The target was an XRE-family transcriptional regulator from Alicyclobacillus, possibly a single domain of a longer protein. Proteins of this family typically bind DNA through a helix-turn-helix fold.

Target sequence: MLQSRLREARIAKNMKPSDVAKAVGITERAYRYIEAGERVPSLETAIKLEQVLGIPPRELLVQSNSTSEPGSEQGEHTA

The binder was an antibody Fv, a heavy and a light variable domain. Residues are numbered sequentially along each chain, not by an antibody scheme.

Starting binder, heavy then light: VH: QVQLVQSGAEVKKPGASVKVSCRASGYTSLGLSRHWVRQAPGQGLEWMGWSNGITGLTNYTQKFQGRVTLTTDTSINTAYMELSRLRPDDTAVYYCARQPYDGDDVVNFIPWGQGTLVTVSS VL: QSVLTQPPSASGSPGQSVTISCTGTSNDFGFGDYLSWYQHHPGKAPKLMIYEVSKRPSGVPDRFSGSKSGNTASLTVSGLQAEDEADYYCNSDTGGNGSVFGGGTKLTVL

Predicted complex (target, then binder):
Amino acid sequence: MLQSRLREARIAKNMKPSDVAKAVGITERAYRYIEAGERVPSLETAIKLEQVLGIPPRELLVQSNSTSEPGSEQGEHTA
Amino acid sequence: QVQLVQSGAEVKKPGASVKVSCRASGYTSLGLSRHWVRQAPGQGLEWMGWSNGITGLTNYTQKFQGRVTLTTDTSINTAYMELSRLRPDDTAVYYCARQPYDGDDVVNFIPWGQGTLVTVSS
Amino acid sequence: QSVLTQPPSASGSPGQSVTISCTGTSNDFGFGDYLSWYQHHPGKAPKLMIYEVSKRPSGVPDRFSGSKSGNTASLTVSGLQAEDEADYYCNSDTGGNGSVFGGGTKLTVL
């Protein structure tokens, strides 16, 4: 099972996924997908998650192993 | 408008490995998650897992632990499912699928790849 | 097996209506709001017919409808046509930690 830093922070604050989703203003399903790393949150959501859970947006938007590949793919879906 | 094109059918012997590719065409969200679903003959659809090339994360059912490797090459918009130590009951059509990116929410599996038949026989 | 239970088969004559059920457990997170239905013709990819219990994607005719009551969701196909003969799967998505398909229902158009 894969875990994100979000899950660890949430559990440390004794919060349910629904509590975080409500505090951030997204659906619980959306939060669960973001926590699992199935998708990357929007910048607005990432900022709110930092306010609630203390995780910097950089950690939510990139989880690469820091290889020398050109890996700045974060903006490709912003049409 | 995104299309998923999978690699061709494979015939393998028990104990071998297979690597199925799933290339996405179309705009932008091509490095996002890809899900894998299979269907054995006479059976229903079985979800296997997902990978995300941007987050570098994967998730898969415990049934495939130690045998499945899900990877993504974002430079060519392609996800891969590799299944090792093949058994005859791994014979199935393997599909890849996406869940569209709609703000922060998830919709359901659309689109799907055309499917890849993997036959495992001695 | 799946935690979502469907009848293995259903049938109806052209022009009639058929309802296919999908029963989950009371603790299925995605069942209430995130249940979907897929149509699967042999040799083709599955096609999304209904999402979020009752919503139709663009291009799906309104003779396909979905509903739920308690832990049972229903897909109703009205005005049956020969091309509706297929396997139908319900699906519950739990938010990135797994997806569950029902066992499938073979719909026969008599």

The effects on binding described here, like the structures themselves, were computed from models and have not been tested by experiment.

The site joined a helical face to the loop that follows it. The helical part offered the target's E28, R29, R32 and Y33, a mixture of charge and aromatic surface. The loop offered G37, E38, R39 and V40, with L2 and S42 nearby. In the starting model, the heavy chain covered most of the loop: S33, H35 and N52 hydrogen-bonded to target E38, W50 lay across A36, G37 and E38, and D104 bonded to S42 and T45. The light chain met the helix, with F29 against E28 and R32, Y34 against R29, and D93 bonded to Y33.

**Light G30R**

It was light G30R that was evaluated, and the resulting mutant was predicted to be a far looser binder of the target than the current lead, which stayed in place. G30, in CDR-L1, had made no steady contact with the target. With arginine there, the model no longer placed the complex reliably. A likely reason is that a bulky positive side chain suited poorly a region already carrying the target's R29 and R32.

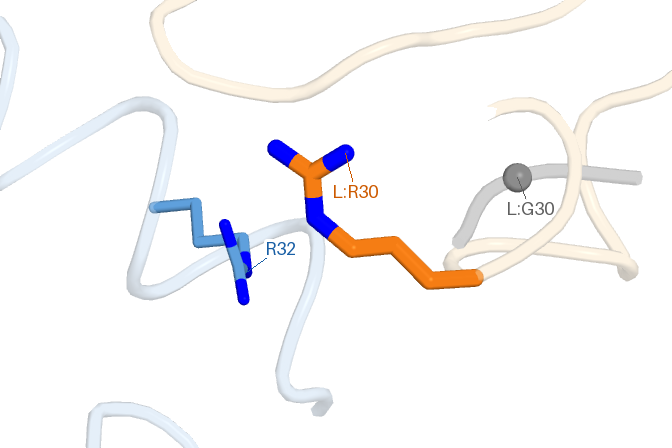
Light G30R laid onto the earlier pose, with the old side chain in gray, the new one in orange and target R32 in blue. The close-ups each come from a single predicted structure, whose polar contacts are dashed; some don't hold up in repeat predictions, and the text doesn't count them.

**Heavy T55S**

In the heavy T55S mutant, the binder's hold on the target was predicted to be much weaker, and the current lead was kept. T55, in CDR-H2, had hydrogen-bonded through its side chain to the backbone of target G37 and rested against that residue. Serine keeps the hydroxyl and loses only a methyl group, yet no dependable pose was returned. The contacts do not explain so large a drop from so small a change.

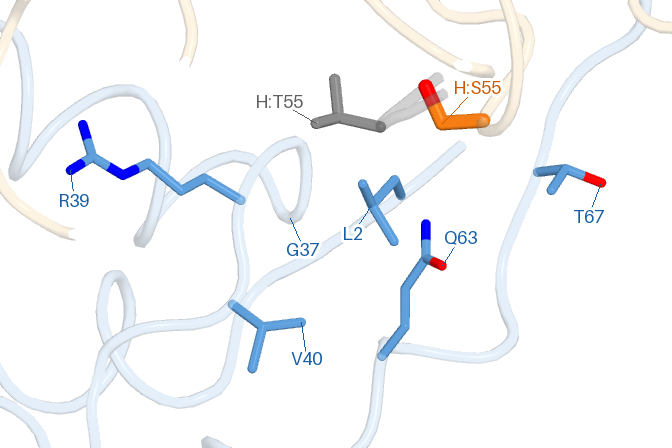
Heavy T55S, with target residues L2, G37, R39, V40, Q63 and T67.

**Heavy S29H + S33W**

In the heavy S29H + S33W mutant, recognition of the target was predicted to be far poorer, so the current lead did not change. Both positions lie in CDR-H1. S29 had no steady partner on the target, whereas S33 both hydrogen-bonded to and touched target E38. Neither replacement could be placed with confidence. Tryptophan is much larger than serine and may have crowded the space beside E38, but the pair was tested together, so the share of each is unknown.

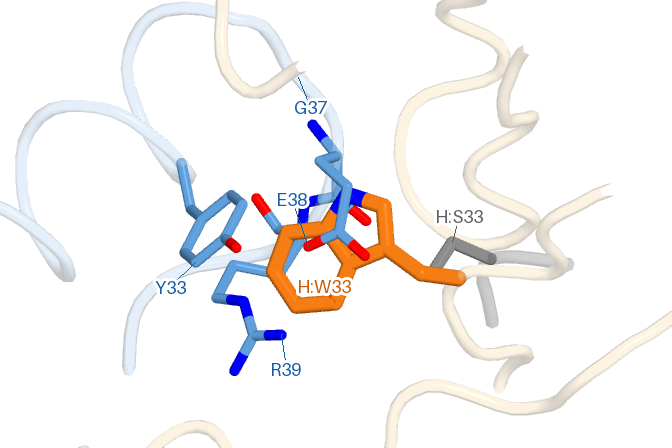
Heavy S33W laid onto the earlier pose, with target residues Y33, G37, E38 and R39.

**Heavy W50D**

Computed for heavy W50D: weaker binding to the target than that of the current lead, which was retained. W50, in CDR-H2, had spread its aromatic surface over target A36, G37 and E38. The modelled position of D50 was not reliable enough to assign contacts. The probable cause is the exchange of a broad aromatic side chain for a small negative one close to E38, which is itself negative.

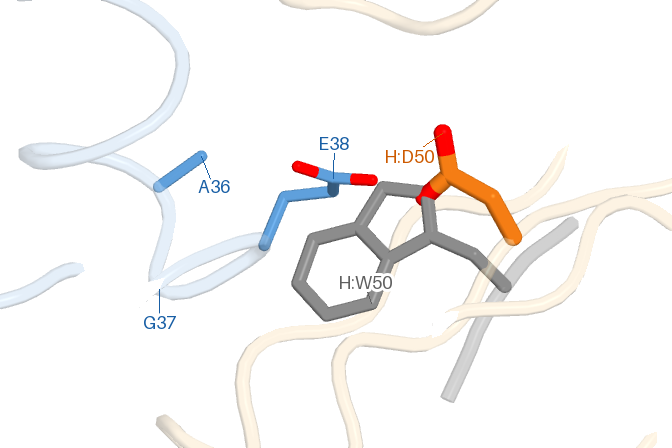
Heavy W50D laid onto the earlier pose, with target residues A36, G37 and E38.

**Heavy D105E + V106P**

The heavy D105E + V106P mutant was predicted to bind the target better, and it became the current lead. In CDR-H3, D105 had only grazed target T27, A30 and R39. E105 now hydrogen-bonded to both the side chain and the backbone of T27. P106 kept the bond that V106 had made through its own backbone to target R29, and it lay against R29, A30 and Y33. The pose shifted, and heavy Y101 exchanged its bond to the V40 backbone for one to E38. The longer acidic side chain may have reached T27 more fully, though the pair does not show which replacement mattered.

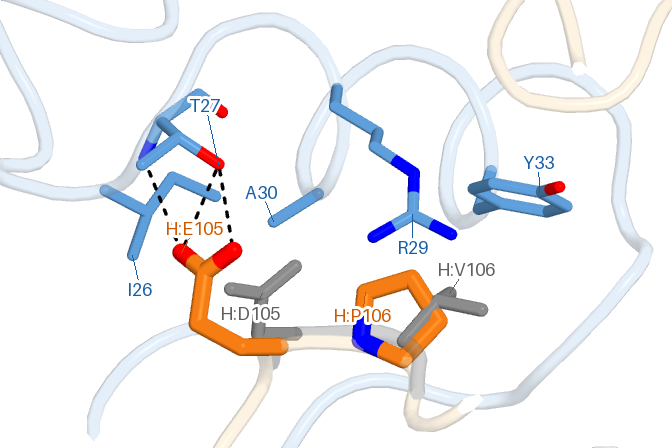
Heavy D105E and V106P, with the old binder laid onto the new pose and target residues I26, T27, R29, A30 and Y33.

**Light G95K + N97V**

It was light G95K + N97V that was evaluated, and the resulting mutant was predicted to be a tighter binder of the target than the current lead, whose place it took. Both positions lie in CDR-L3. N97 had made only slight contact with target R32, while V97 nestled against R32, Y33, A36 and E38. K95, like G95 before it, stayed at the margin of R32. Heavy Q99 and P106 gave up some packing, on Y33 and A30 respectively. The added nonpolar contact of valine is a plausible source of the gain, but G95K was not tested apart from it.

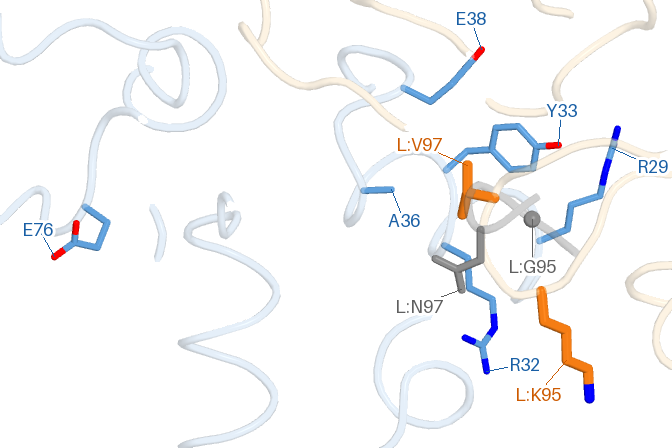
Light G95K and N97V, with target residues R29, R32, Y33, A36, E38 and E76.

**Heavy D104S + light Y34F**

In the heavy D104S + light Y34F mutant, the binder's hold on the target was predicted to be much weaker, and the current lead stood. Heavy D104 had been a busy residue: it formed a salt bridge with target R39, hydrogen-bonded to S42 and T45, and packed on I34 and T45. Light Y34 had lain against R29. Neither new side chain was confidently placed. Serine carries no charge and so cannot form the salt bridge to R39, which may explain part of the loss; the effect of Y34F was not separated.

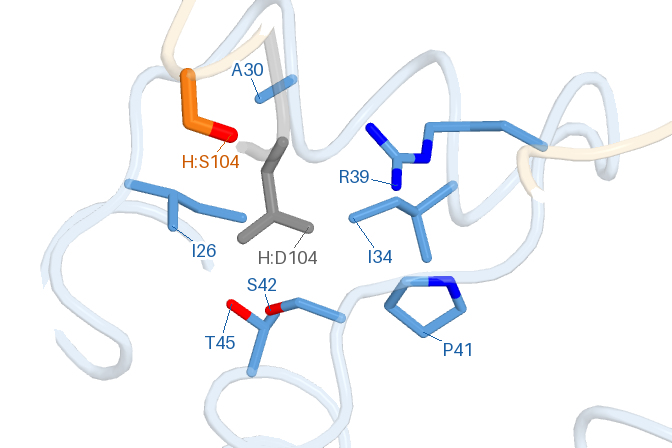
Heavy D104S laid onto the earlier pose, with target residues I26, A30, I34, R39, P41, S42 and T45.

**Heavy G56A + P106H**

In the heavy G56A + P106H mutant, recognition of the target was predicted to be far poorer, leaving the current lead as it was. G56, in CDR-H2, had come only slightly near target L2. P106 had packed on R29 and Y33 while its backbone bonded to R29. The model gave no dependable position for either replacement. Histidine lacks proline's rigid ring, which may have disturbed the loop, but the joint test cannot assign the blame.

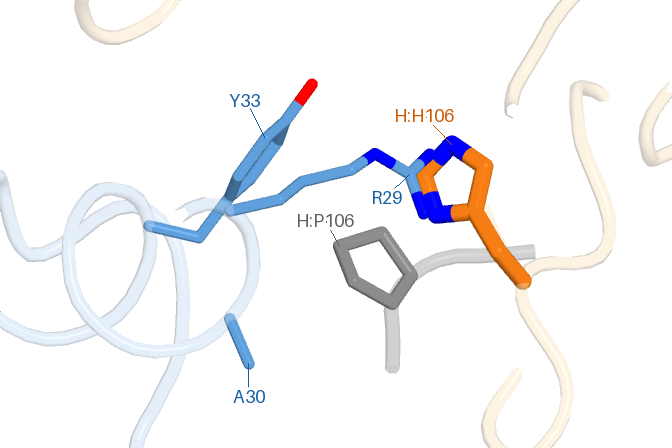
Heavy P106H laid onto the earlier pose, with target residues R29, A30 and Y33.

**Heavy E105L + light Y34D**

Computed for heavy E105L + light Y34D: far weaker binding to the target, with the current lead retained. E105 had hydrogen-bonded to target T27 and formed a salt bridge with R29; L105 made no steady contact. Light D34 still lay against R29, as Y34 had. The pose shifted, and heavy P106 lost both its backbone bond to R29 and its packing there. Leucine can supply neither charge nor a side-chain hydrogen bond, which probably contributed, although the two replacements were not isolated.

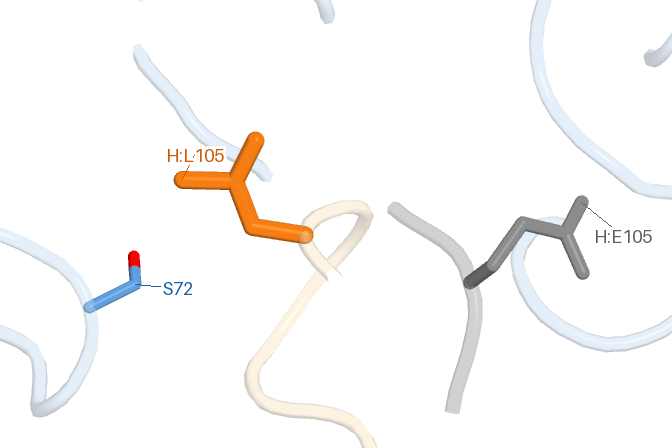
Heavy E105L, with the old binder laid onto the new pose and target residue S72.

**Heavy G56D + P106M**

The heavy G56D + P106M mutant was predicted to bind the target far worse, and the current lead was unchanged. The same positions were altered as in G56A + P106H, again with P106 starting from its contacts with R29 and Y33. Once more the complex had no trustworthy pose. Methionine, like histidine, lacks the proline ring, so loss of rigidity remains a possible reason, but G56 changed here too.

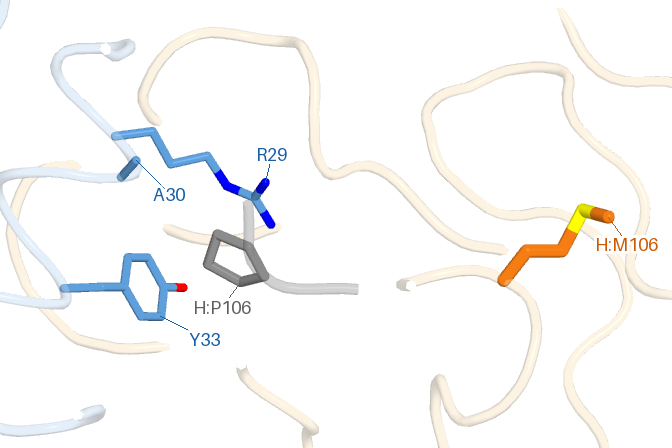
Heavy P106M laid onto the earlier pose, with target residues R29, A30 and Y33.

**Heavy N108G**

It was heavy N108G that was evaluated, and the resulting mutant was predicted to be a tighter binder of the target than the current lead, which it replaced. Neither N108 nor G108, in CDR-H3, had a steady contact with the target. The pose shifted, however, and heavy I54 gained packing on target L61. Glycine's greater backbone freedom may have helped the loop settle, but the contacts do not establish this.

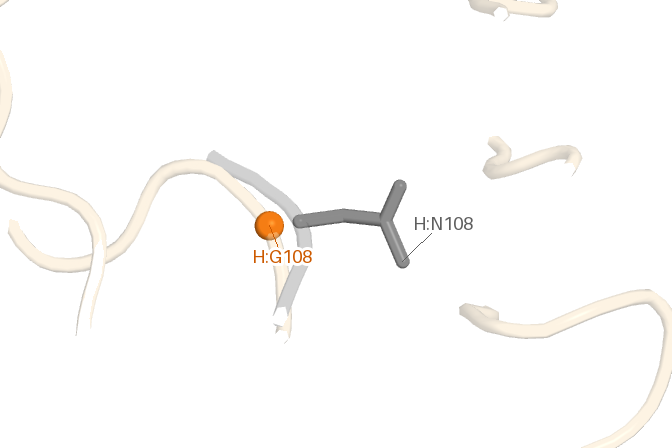
Heavy N108G, with no target residue close enough to be drawn.

**Light V97M**

In the light V97M mutant, the binder's hold on the target was predicted to be weaker, and the current lead was kept. M97 still packed on target R32, Y33 and A36, but the contact V97 had made with E38 was gone, and the pose shifted. The longer, more flexible methionine may simply have fitted this patch less well than compact valine.

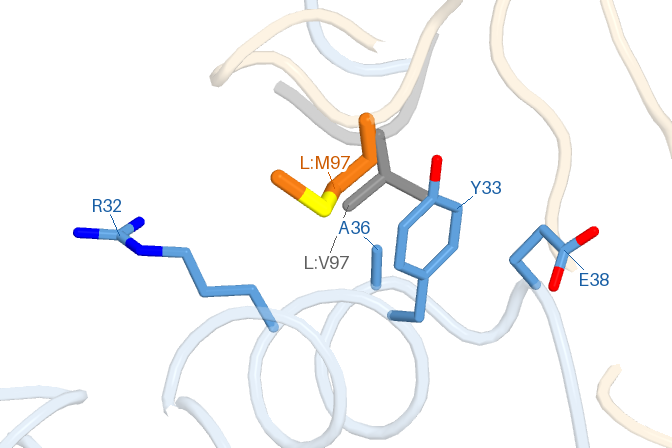
Light V97M, with target residues R32, Y33, A36 and E38.

**Heavy R34A + I54N**

In the heavy R34A + I54N mutant, recognition of the target was predicted to be far poorer, and the current lead remained. R34, in CDR-H1, had no steady contact before or after. I54 had packed on target V40 and L61; N54 made only slight contact with S64. The pose shifted, and heavy L57 lost its packing on L2 and S4. A polar side chain in place of a greasy one at a nonpolar patch offers a reasonable explanation, though R34A was not tested alone.

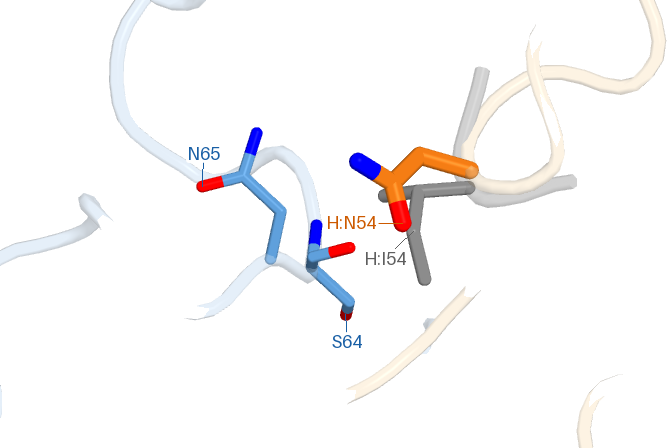
Heavy I54N, with the old binder laid onto the new pose and target residues S64 and N65.

**Heavy E105H + light D93E**

Computed for heavy E105H + light D93E: far weaker binding to the target, so the current lead held. Both original residues had formed salt bridges with target R29, while E105 also bonded to T27 and D93 to Y33. Neither replacement was reliably placed. Histidine gives up the negative charge that faced R29, a likely handicap. Glutamate keeps the charge on a longer side chain, and its own effect was not resolved.

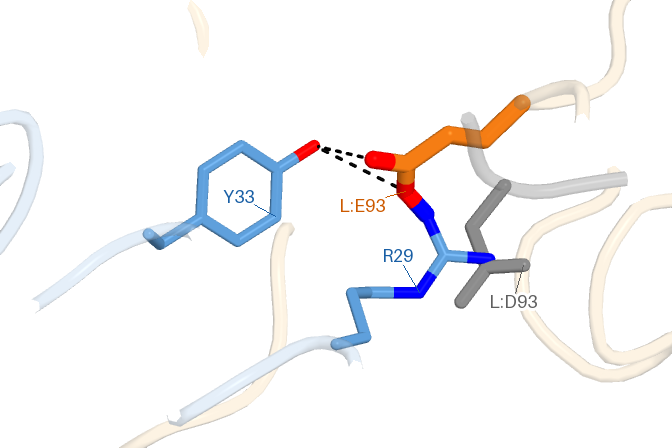
Light D93E, with target residues R29 and Y33.

**Heavy S33D**

The heavy S33D mutant was predicted to bind the target far worse, and the current lead stayed. S33 had hydrogen-bonded to and packed on target E38. With aspartate there, no dependable pose emerged. Repulsion between two negative side chains is the likely reason.

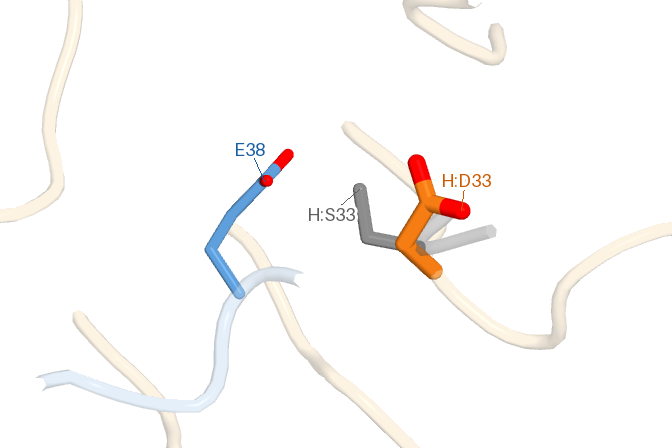
Heavy S33D laid onto the earlier pose, with target residue E38.

**Heavy S29L + F109L**

It was heavy S29L + F109L that was evaluated, and the resulting mutant was predicted to be about as tight a binder of the target as the current lead, which was therefore retained. Neither position had a steady contact with the target before or after, though the pose shifted. Their distance from the interface fits the small effect.

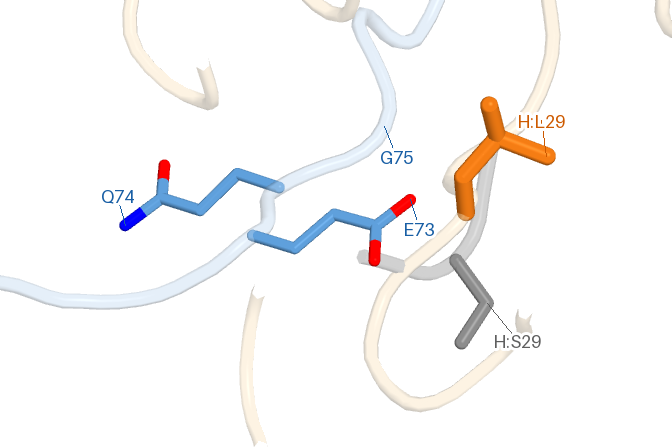
Heavy S29L, with the old binder laid onto the new pose and target residues E73, Q74 and G75.

**The final binder**

The best design overall was the mutant completed by heavy N108G, which also carried heavy D105E + V106P and light G95K + N97V. It was predicted to bind far better than the starting binder, through a confidently modelled interface.

Final binder, heavy then light: VH: QVQLVQSGAEVKKPGASVKVSCRASGYTSLGLSRHWVRQAPGQGLEWMGWSNGITGLTNYTQKFQGRVTLTTDTSINTAYMELSRLRPDDTAVYYCARQPYDGDEPVGFIPWGQGTLVTVSS VL: QSVLTQPPSASGSPGQSVTISCTGTSNDFGFGDYLSWYQHHPGKAPKLMIYEVSKRPSGVPDRFSGSKSGNTASLTVSGLQAEDEADYYCNSDTKGVGSVFGGGTKLTVL

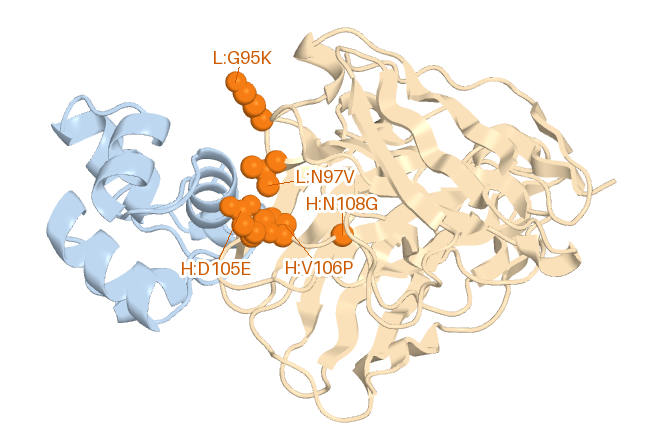
The whole final complex, with the target in pale blue, the binder in pale orange and the side chains that differ from the start as orange spheres.

**What this target wants from a binder**

The predictions favor a heavy chain that grips the loop around target E38. Small, uncharged S33 suited that spot, where aspartate failed and tryptophan failed alongside S29H. H35, N52, Q99 and Y101 also bonded to E38 in the final model, but were never varied. At 50, a broad aromatic side chain was favored over aspartate. Threonine was favored at 55, where even serine was costly. I54 and L57 covered nonpolar surface at L2, V40 and L61, and the failure of I54N, though paired with R34A, argues for keeping position 54 greasy.

The target's arginines appear to want acidic partners: heavy D104 for R39, and heavy E105 and light D93 for R29. Replacements at all these positions were predicted to do badly, but always in pairs, so the individual costs remain uncertain. Proline at heavy 106 is similarly supported, since histidine and methionine both failed there, each alongside a change at G56.

On the light chain, the predictions favor a compact nonpolar residue at 97, with valine ahead of methionine. Y34 lay against R29, but its replacements were tested only in pairs. Arginine at light 30 is best avoided, whereas lysine at 95 was tolerated alongside N97V. Glycine at heavy 108 was favored without touching the target, a reminder that a residue outside the interface can still matter.